# Redesigning a helical binder for S-adenosylmethionine decarboxylase, one round at a time

The target is the S-adenosylmethionine decarboxylase proenzyme from Marinilabiliaceae.

Target sequence: MKEIQHKHLPPQIFNLKAWVVLVDESQLQKIFSDILSRAGFNVLDYSSHQFPVNGFSAFWLLAESHLAIHTFTNSGWCYVELSSCNKEKAFRFKELVKEALVKVTWDDEIKCSEPNTQYS

Starting binder sequence: GLSEEDLKRIFLYQLASLNRSFRFAYRRLASALPDDDDEDEEEELAPQILKYLRKSLKKLLKKFKKMGGDAEDVEEYIEDAFDAFVDAIRRR

Modelled complex:
């Protein structure tokens, strides 16, 4: 007799990429930390690093995700990449970014991604 | 609960995502330097980005281990990611 067997589902990873017109670290840290909290992410750690050229990077370690941003001060843009295992929080993050920032260009839809070792 | 395989899959995706993000950032920062006067700054950019990537991946690995992941299962991929990063920012 075969038991009813639920097919296990691999975890889904939602990747959100965006460009925003803001390069000030203090404002970016405040805005994204607030957005992450309001989207329901549990922020475990924040760090940043200023490079010798015009820009910095920042990293938020989240309980189930991470957020990375990179600024390019000479162009006035910040690249934003969220990697989340939680679909609802990722979608809410996207909506809160739209509310908080005026000029946002979305690079990709939120979609399920599989692990890979391709570094392009 | 996530299985060990699920934890590994999530970690490997996050490793690749961070590596790609920092590689992209390096290329944009390096391309913004004036050609001749900032060569010393360009030479320092790569080690600083790599140092910060190592720090960020170390935090991801710490979280992976805290959730029950086995660091030995992913050690090879971490080294491959750093090798790929160095190759991607190779000199002219």
């Amino acid at each position: 007799m075969k038991e009813i067997q639920h097919k296990h589902l691999p975890p889904q990873i939602f990747n959100l990429k965006a460009w925003v017109v803001l390069v000030d670290e203090s404002q970016l840290q405040k805005i994204f930390s607030d957005i992450l909290s309001r989207a329901g992410f549990n922020v475990l750690d924040y760090s940043s690093h200023q490079f010798p050229v015009n820009g910095f990077s920042a990293f938020w370690l989240l309980a189930e995700s991470h957020l990375a941003i990179h600024t390019f001060t000479n162009s006035g843009w910040c690249y934003v990449e969220l990697s989340s295992c939680n679909k609802e929080k990722a979608f809410r993050f996207k909506e809160l970014v739209k509310e908080a920032l005026v000029k946002v260009t979305w690079d990709d839809e939120i979609k399920c991604s599989e692990p890979n070792t391709q570094y392009s | 609960g996530l299985s060990e395989e699920d934890l590994k899959r999530i970690f490997l995706y996050q490793l690749a995502s961070l590596n790609r993000s920092f590689r992209f950032a390096y290329r944009r920062l390096a391309s913004a330097l004036p050609d001749d006067d900032d060569e010393d700054e360009e030479e320092e950019l790569a080690p600083q980005i790599l140092k910060y990537l190592r720090k960020s991946l170390k935090k991801l690995l710490k979280k992976f281990k805290k959730m029950g992941g086995d660091a030995e299962d992913v050690e090879e991929y971490i080294e491959d990611a750093f090798d790929a990063f160095v190759d991607a920012i190779r000199r002219r």

None of the structures or effects described here has been tested experimentally; all of them are model-based predictions.

## Round 1: Ala25Glu and Leu60Thr

The starting design is the first parent. Ala25, in the binder's first helix, rests its small side chain against His70 and Phe72, two strand residues of the target. Leu60, in the second helix, only grazes the target's Leu61 and His66. This round makes Ala25Glu and Leu60Thr together.

The pair is predicted to destabilize the complex strongly, and the parent stays. The model finds no placement of the variant that can be trusted, so no new contacts can be read. Glutamate is larger than alanine and charged, which probably suits the space beside Phe72 poorly, but the round cannot separate the two mutations.

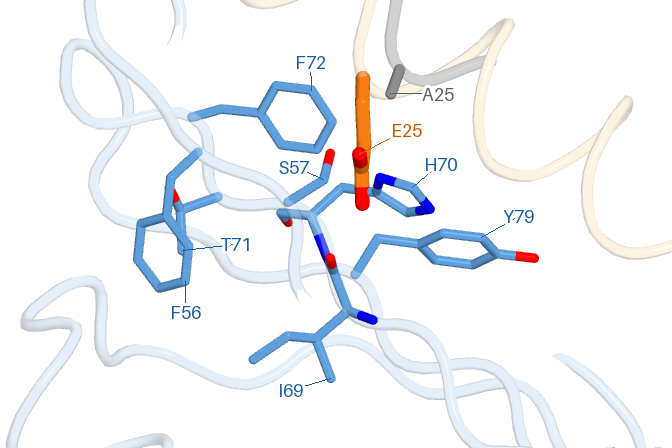
Ala25Glu laid onto the parent's pose, near the target's His70 and Phe72, with the old side chain in gray, the new one in orange and target residues in blue. Each close-up shows one of several predicted models, with close polar atoms joined by dashes; the text counts only contacts that most of the models share.

## Round 2: Arg28Leu and Ala84Phe

Arg28 sits one helical turn beyond Phe24 and lies across two target aromatics, Trp19 and Phe72. Ala84, in the third helix, has no lasting contact with the target. The mutations are Arg28Leu and Ala84Phe.

The double mutant scores plainly below the parent, which is kept. Its pose is again too uncertain to show what either new side chain touches. Leucine is shorter than arginine and has no charge, so it may cover the two aromatic rings less well; the added bulk of Phe84 could equally be to blame.

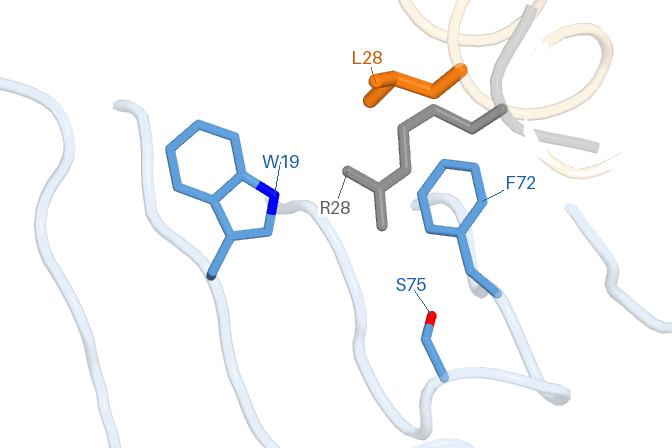
Arg28Leu, with the target's Trp19, Phe72 and Ser75.

## Round 3: Asp80Trp

Asp80 is on the third helix and makes no steady contact with the target. Asp80Trp replaces a small, charged side chain with the largest aromatic one.

The mutation is predicted to destabilize the complex strongly, so the parent is unchanged. No reliable pose emerges, and contacts cannot explain a loss at a position that had none. One possibility is that so large a nonpolar group disturbs the binder itself.

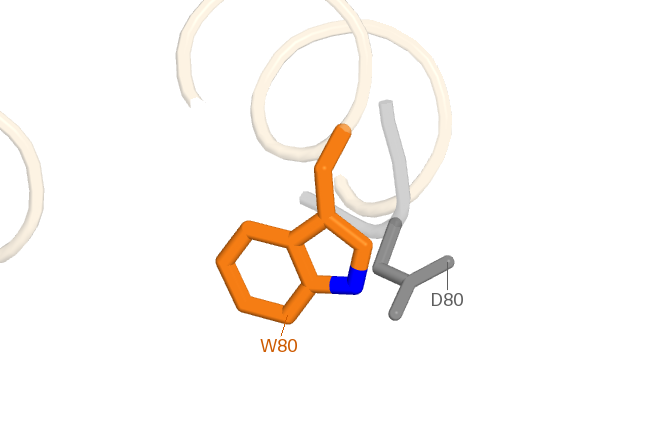
Asp80Trp on the binder's third helix, where no target residue is close enough to be drawn.

## Round 4: Ala25Gly

This round returns to Ala25, still packed against the target's His70 and Phe72, and tests it alone. Ala25Gly removes the methyl group that makes those contacts.

The variant scores far below the parent, and the design does not change. The interface is not modelled with enough confidence to list contacts. Glycine offers no side chain to the target and also makes a helix more flexible, so either effect may contribute. A larger, charged residue and no side chain at all have now both been tried here, the first with a partner mutation, and neither is favored over alanine.

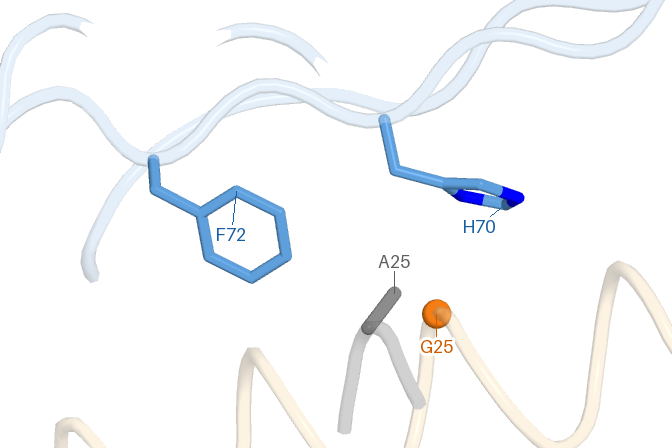
Ala25Gly, with the target's His70 and Phe72.

## Round 5: Gln48Glu and Ser56Val

Both positions are in the second helix. Gln48 hydrogen-bonds to the target's His49 and packs against Phe51 and Pro52 in the neighboring loop. Ser56 lies against Phe59, on a strand. The mutations are Gln48Glu and Ser56Val.

Together they are predicted to stabilize the complex, and both are carried into the new parent. Glu48 keeps the hydrogen bond to His49 and the contact with Pro52 but gives up Phe51, while Val56 still packs on Phe59. Nearby, Lys59 loses its hydrogen bond to Ser47, and Lys63 loses one to the backbone of Ser65. Valine gives Phe59 a more nonpolar neighbor than serine does, a likely benefit, though the gain belongs to the pair.

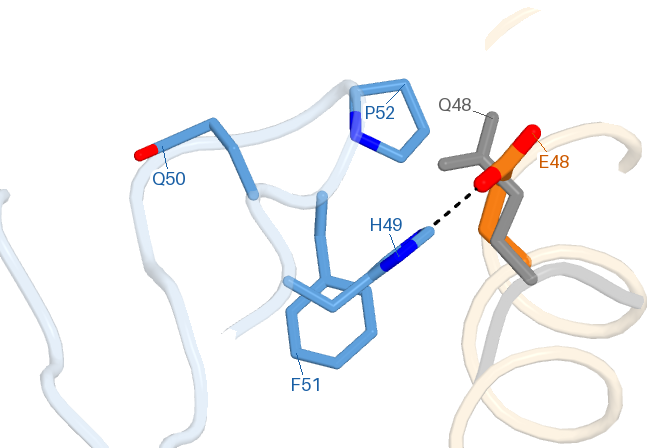
Gln48Glu, with the target's His49, Gln50, Phe51 and Pro52.

## Round 6: Gln14Leu and Met67His

Gln14, in the first helix, packs against the target's His66. Met67, near the end of the second helix, comes only marginally close to Ala63. This round combines Gln14Leu with Met67His.

The result is a large predicted loss, and the parent from the previous round remains. The variant's pose is too unsure to give contacts. Leucine has no polar group to offer His66, which may matter, but the effect of Met67His cannot be set apart.

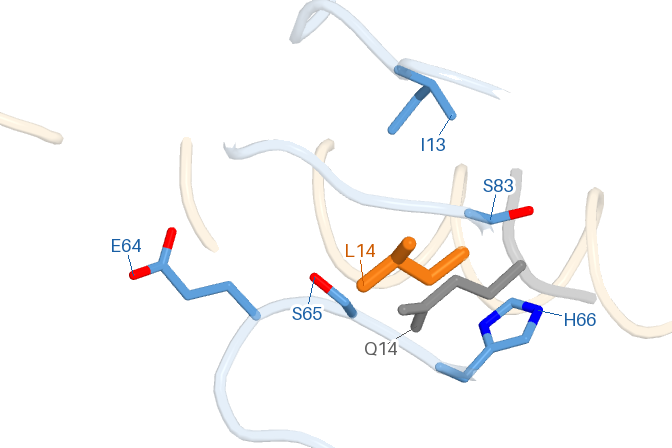
Gln14Leu, with the target's His66, Ser83, Glu64, Ser65 and Ile13.

## Round 7: Ser21Leu and Arg23Ile

Ser21, in the middle of the first helix, hydrogen-bonds to the target's His70. Arg23 has only a faint contact with Ser120, at the target's C-terminal end. The mutations are Ser21Leu and Arg23Ile.

The double mutant is predicted to destabilize the complex, and neither change is kept. Leu21 touches more of the target than serine did, packing on His70, Tyr79 and Glu81, but the hydrogen bond is gone. Ile23 has no steady contact. Elsewhere, the binder's Arg20 moves close to the target's Lys17, which has the same charge, and Glu44 leaves Pro52. Trading a hydrogen bond for a nonpolar group beside charged Glu81 may be a poor exchange.

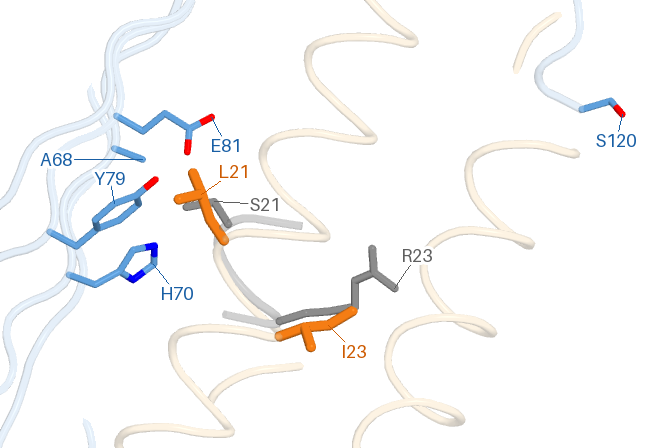
Ser21Leu and Arg23Ile, with the target's His70, Tyr79, Glu81 and Ser120 among the residues drawn.

## Round 8: Val56Leu and Tyr77Ile

Val56 packs on the target's Phe59. Tyr77, in the third helix, packs on Thr117, near the target's C-terminus. Val56Leu lengthens one nonpolar side chain, and Tyr77Ile replaces an aromatic ring with a branched aliphatic group.

The pair scores far below the parent, so Val56 and Tyr77 both stay. No dependable contacts can be read from the variant. Leucine may be too long for the space at Phe59, and isoleucine may cover Thr117 less well than tyrosine; the round does not tell these apart.

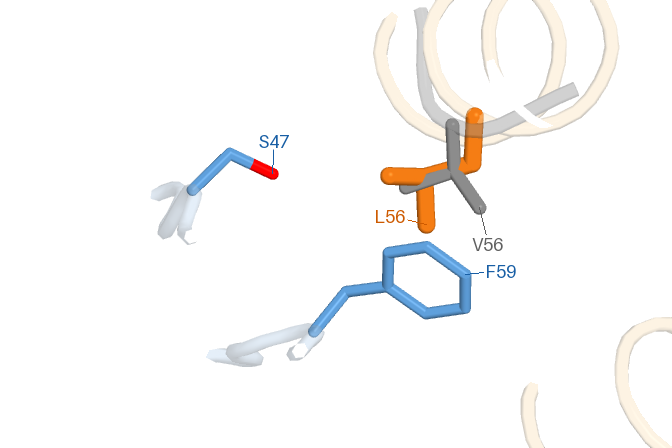
Val56Leu, with the target's Ser47 and Phe59.

## Round 9: Tyr52Phe

Tyr52 is central to the second helix's contact surface. It hydrogen-bonds to Ser47 of the target and to the backbone of Ser47 and Phe59, and its ring packs against Ser47, Ser48, His49 and Ser57. Tyr52Phe removes only the hydroxyl group.

The mutation scores above the parent and is carried forward. The hydrogen bonds are lost, but Phe52 keeps all the packing contacts and adds Ala58. Lys59 regains its hydrogen bond to Ser47, and Asn19 now packs on Tyr119. The likely lesson is that the ring matters more here than the hydroxyl, whose hydrogen bonds may not repay the cost of shedding water.

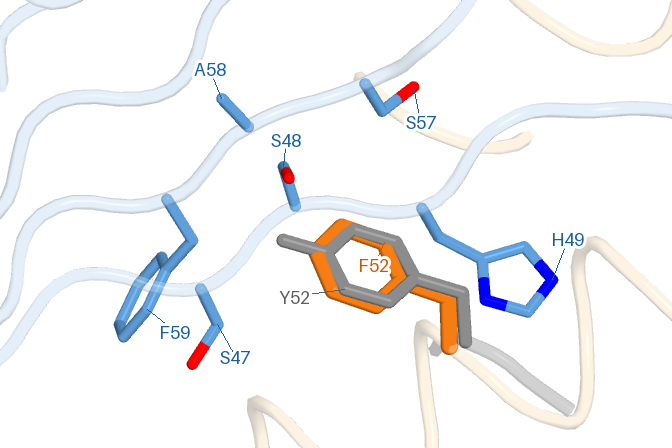
Tyr52Phe, with the target's Ser47, Ser48, His49, Ser57, Ala58 and Phe59.

## Round 10: Leu2Ala and Glu48Lys

Leu2 lies in the loop before the first helix and has no steady contact with the target. Glu48 hydrogen-bonds to the target's His49 and packs on Pro52. The mutations are Leu2Ala and Glu48Lys, the second of which reverses a charge.

The variant scores level with the parent, and the parent is retained. Lys48 gives up His49 and Pro52 but packs on Phe51. Leu29 gains Val53, while Glu41 loses Val53 and Lys51 loses His49. Lysine's long chain can still cover a nonpolar neighbor, which may be why the swap is tolerated.

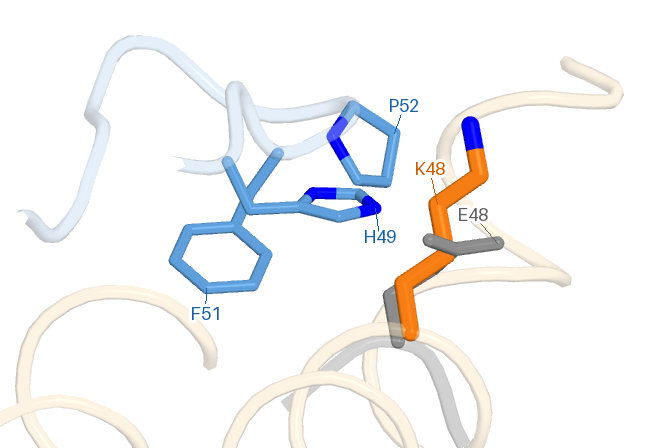
Glu48Lys, with the target's His49, Phe51 and Pro52.

## Round 11: Phe24Ile

Phe24 is on the first helix, and in the current parent its ring packs against the target's Trp19 and Tyr79. Phe24Ile keeps the position nonpolar but makes it smaller and no longer aromatic.

The mutation is predicted to stabilize the complex and joins the parent. Ile24 touches the same two residues. Around it, Ile10 gains Ile13, Leu29 gains Val53 and Glu48 packs on His49, while Glu41 loses Val53. The smaller side chain may simply fit better between the helix and the two rings, though contacts alone do not prove it.

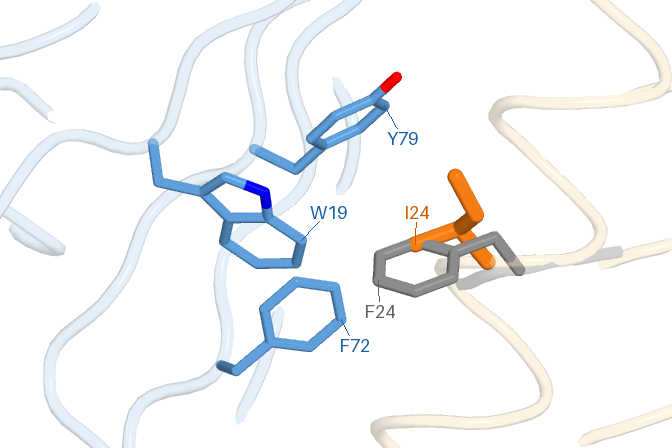
Phe24Ile, with the target's Trp19, Phe72 and Tyr79.

## Round 12: Lys51Thr

Lys51, next to Phe52 on the second helix, packs its long side chain on the target's His49. Lys51Thr replaces it with a short, uncharged residue.

The variant scores far below the parent and is not adopted. Thr51 has no steady contact with the target, and the distant Arg9 loses its packing on Pro115. Threonine is probably too short to reach His49. Still, that same contact disappeared in the Glu48Lys round without a net penalty, so its loss does not fully explain so large an effect.

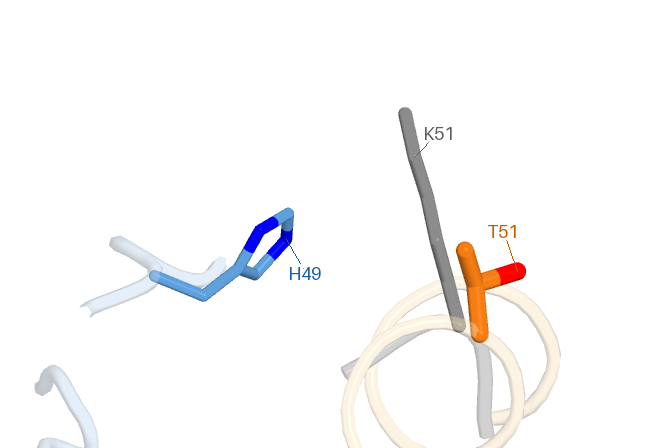
Lys51Thr, with the target's His49.

## Round 13: Leu12Ile and Lys51Arg

Leu12, in the first helix, packs on Tyr119 near the target's C-terminus, and Lys51 packs on His49. Leu12Ile moves a branch within a nonpolar side chain; Lys51Arg preserves the positive charge.

The pair is predicted to destabilize the complex strongly, and the parent carries on. Neither new residue holds a steady contact, and Phe52 loses Ala58. If Lys51Arg contributes, positive charge alone is not enough at position 51, but Leu12Ile could account for some or all of the loss.

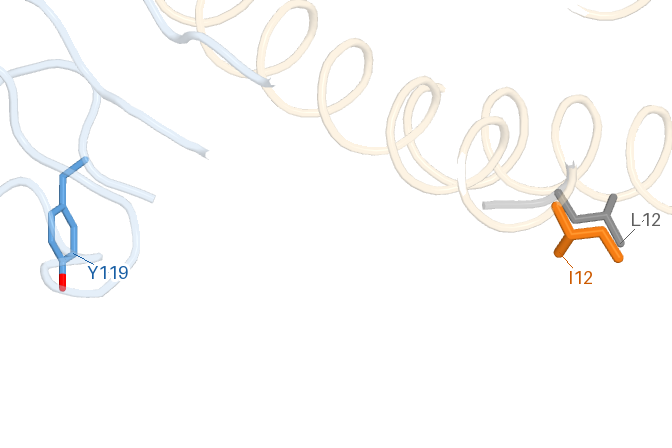
Leu12Ile, with the target's Tyr119.

## Round 14: Gln14Asn and Lys63Gln

Gln14 packs on the target's His66. Lys63, near the end of the second helix, packs on Leu61 and hydrogen-bonds to the backbone of Leu62. Gln14Asn shortens an amide side chain, and Lys63Gln replaces a charge with an amide.

The double mutant scores above the parent, and both mutations are kept. Asn14 still packs on His66 and now hydrogen-bonds to His66, to Ser83 and to the backbone of Glu64 and His66. Gln63 loses its hydrogen bond but packs on Leu44, Leu61 and Ala63. Ile10 and Met67 both gain Glu64, Met67 also gains Ala63, and Leu29 loses Val53. The new polar contacts of Asn14 are a plausible source of the gain, though it is shared with Lys63Gln.

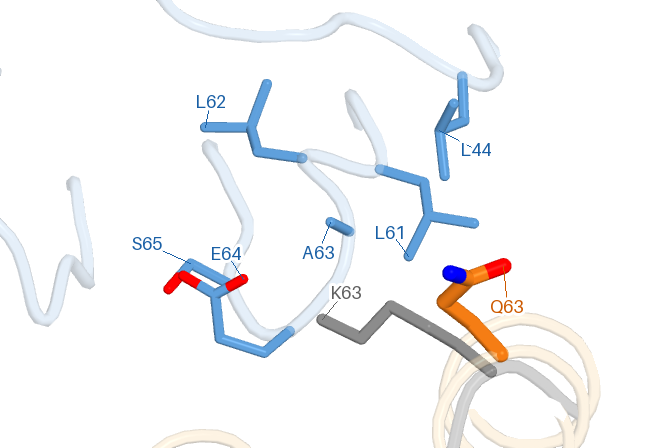
Lys63Gln, with the target's Leu44, Leu61, Leu62 and Ala63 among the residues drawn.

## Round 15: Leu33Ala and Asp36Leu

Leu33, in the loop after the first helix, packs on the target's Val53. Asp36, in the same loop, has no steady contact. The mutations are Leu33Ala and Asp36Leu.

The outcome is no real change, and the parent stands. Ala33 scarcely reaches Val53, and Leu36 finds nothing lasting to touch. Leu29, however, packs on Val53 again, which may make up for the shortened side chain.

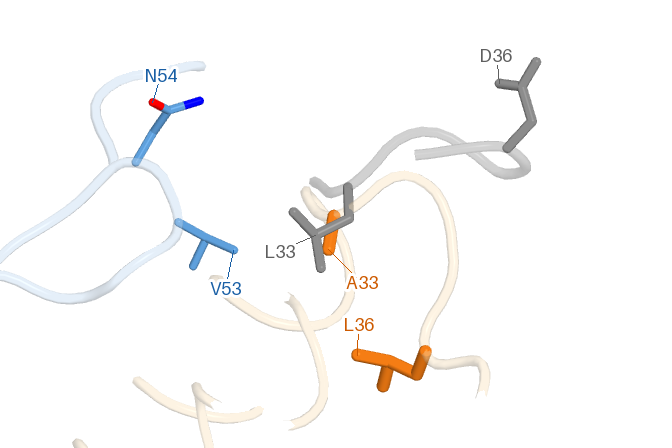
Leu33Ala and Asp36Leu, with the target's Val53 and Asn54.

## Round 16: Ala84Asp

Ala84, on the third helix, has no steady contact with the target. Ala84Asp adds a small negative charge there.

The variant scores about the same as the parent, which remains in place. Asp84 makes no lasting contact either, so a small change away from the interface probably has little to act on.

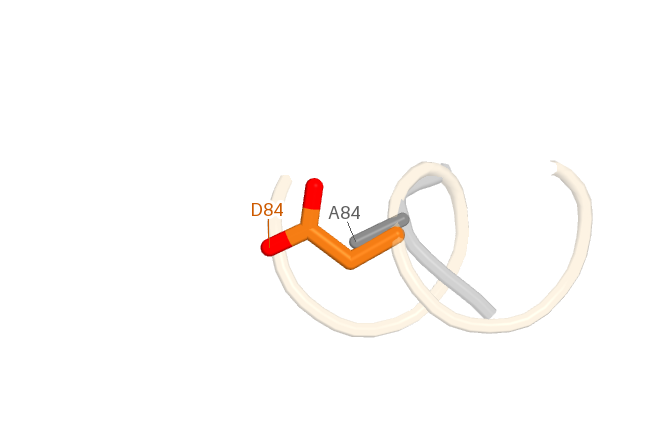
Ala84Asp on the third helix, with no target residue close enough to be drawn.

## Round 17: Phe52Leu and Leu60Val

Phe52 packs on the target's Ser47, Ser48, His49, Ser57 and Ala58. Leu60 has slight contact with Leu61, Glu64 and Ser65. This round makes Phe52Leu and Leu60Val.

The pair is predicted to destabilize the complex strongly, and Phe52 and Leu60 are both retained. Leu52 holds only His49, while Val60 now packs on Phe59. Arg9 gains a hydrogen bond to the backbone of Ser113, but Asn14 loses one to the backbone of His66, Ser21 no longer packs on His70, and Lys51 leaves His49. Leucine lacks the broad, flat ring that spans this patch, a likely part of the loss.

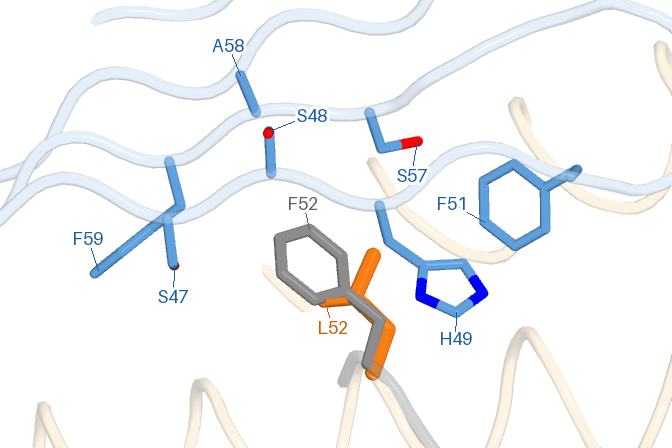
Phe52Leu, with the target's Ser47, Ser48, His49, Ser57 and Ala58 among the residues drawn.

## Round 18: Asp6Glu and Leu60Met

Asp6, at the start of the first helix, hydrogen-bonds to the target's His8 and packs on His8 and Pro11. Leu60 again has only slight contacts. The mutations are Asp6Glu and Leu60Met.

The double mutant scores plainly below the parent and is set aside. Glu6 keeps Pro11 but loses His8 altogether. Met60 packs on Phe59, and Asn14 loses its hydrogen bond to the backbone of His66. The charge at position 6 is unchanged, so the longer side chain may be what misplaces it, with Leu60Met as a possible second cause.

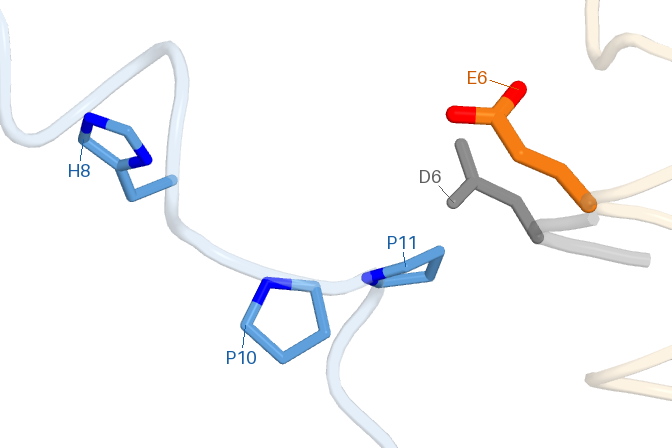
Asp6Glu, with the target's His8, Pro10 and Pro11.

## The best design

The best design overall is the parent that came out of the Gln14Asn and Lys63Gln round. It differs from the starting design by Gln14Asn, Phe24Ile, Gln48Glu, Tyr52Phe, Ser56Val and Lys63Gln, and it scores far above it.

Final binder sequence: GLSEEDLKRIFLYNLASLNRSFRIAYRRLASALPDDDDEDEEEELAPEILKFLRKVLKKLLKQFKKMGGDAEDVEEYIEDAFDAFVDAIRRR

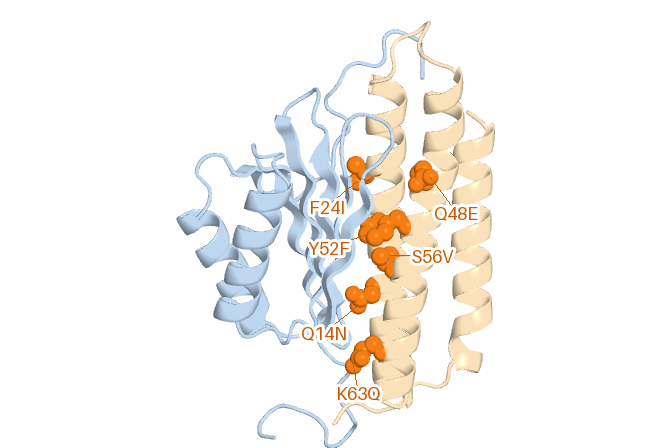
The whole final complex, with the target in pale blue, the binder in pale orange and the side chains that differ from the start as orange spheres.

## What this target wants from a binder

The predictions favor two helices laid across the target's strands and nearby loops, each position with its own needs. On the first helix, position 25 favors alanine beside His70 and Phe72: glycine alone is costly, and glutamate fares badly in company. Position 24 favors a nonpolar side chain against Trp19 and Tyr79, with isoleucine ahead of phenylalanine. Position 14 appears to want a short amide near His66 and Ser83, and leucine is a doubtful choice there. Serine at 21 and aspartate at 6, which hydrogen-bond to His70 and His8, look worth keeping, although their replacements were tried only in pairs.

On the second helix, position 52 favors phenylalanine over tyrosine, and leucine seems too small a substitute for the ring. Lysine at 51 should stay, even though its contact with His49 does not fully explain why. Valine at 56 appears to suit Phe59, and glutamine at 63 the nonpolar patch of Leu44, Leu61 and Ala63, but both arrived with partners. Position 48 is more forgiving: glutamate and lysine score alike, the lysine having been tested alongside Leu2Ala.

What to avoid is bulk or charge where the fit is close, and the loss of a polar partner beside the target's histidines. More contacts are not always better, as Ser21Leu suggests, and neither are more hydrogen bonds, as Tyr52Phe shows. Positions away from the target also deserve care: aspartate is tolerated at 84, yet tryptophan at 80 carries a large predicted penalty without touching the target at all.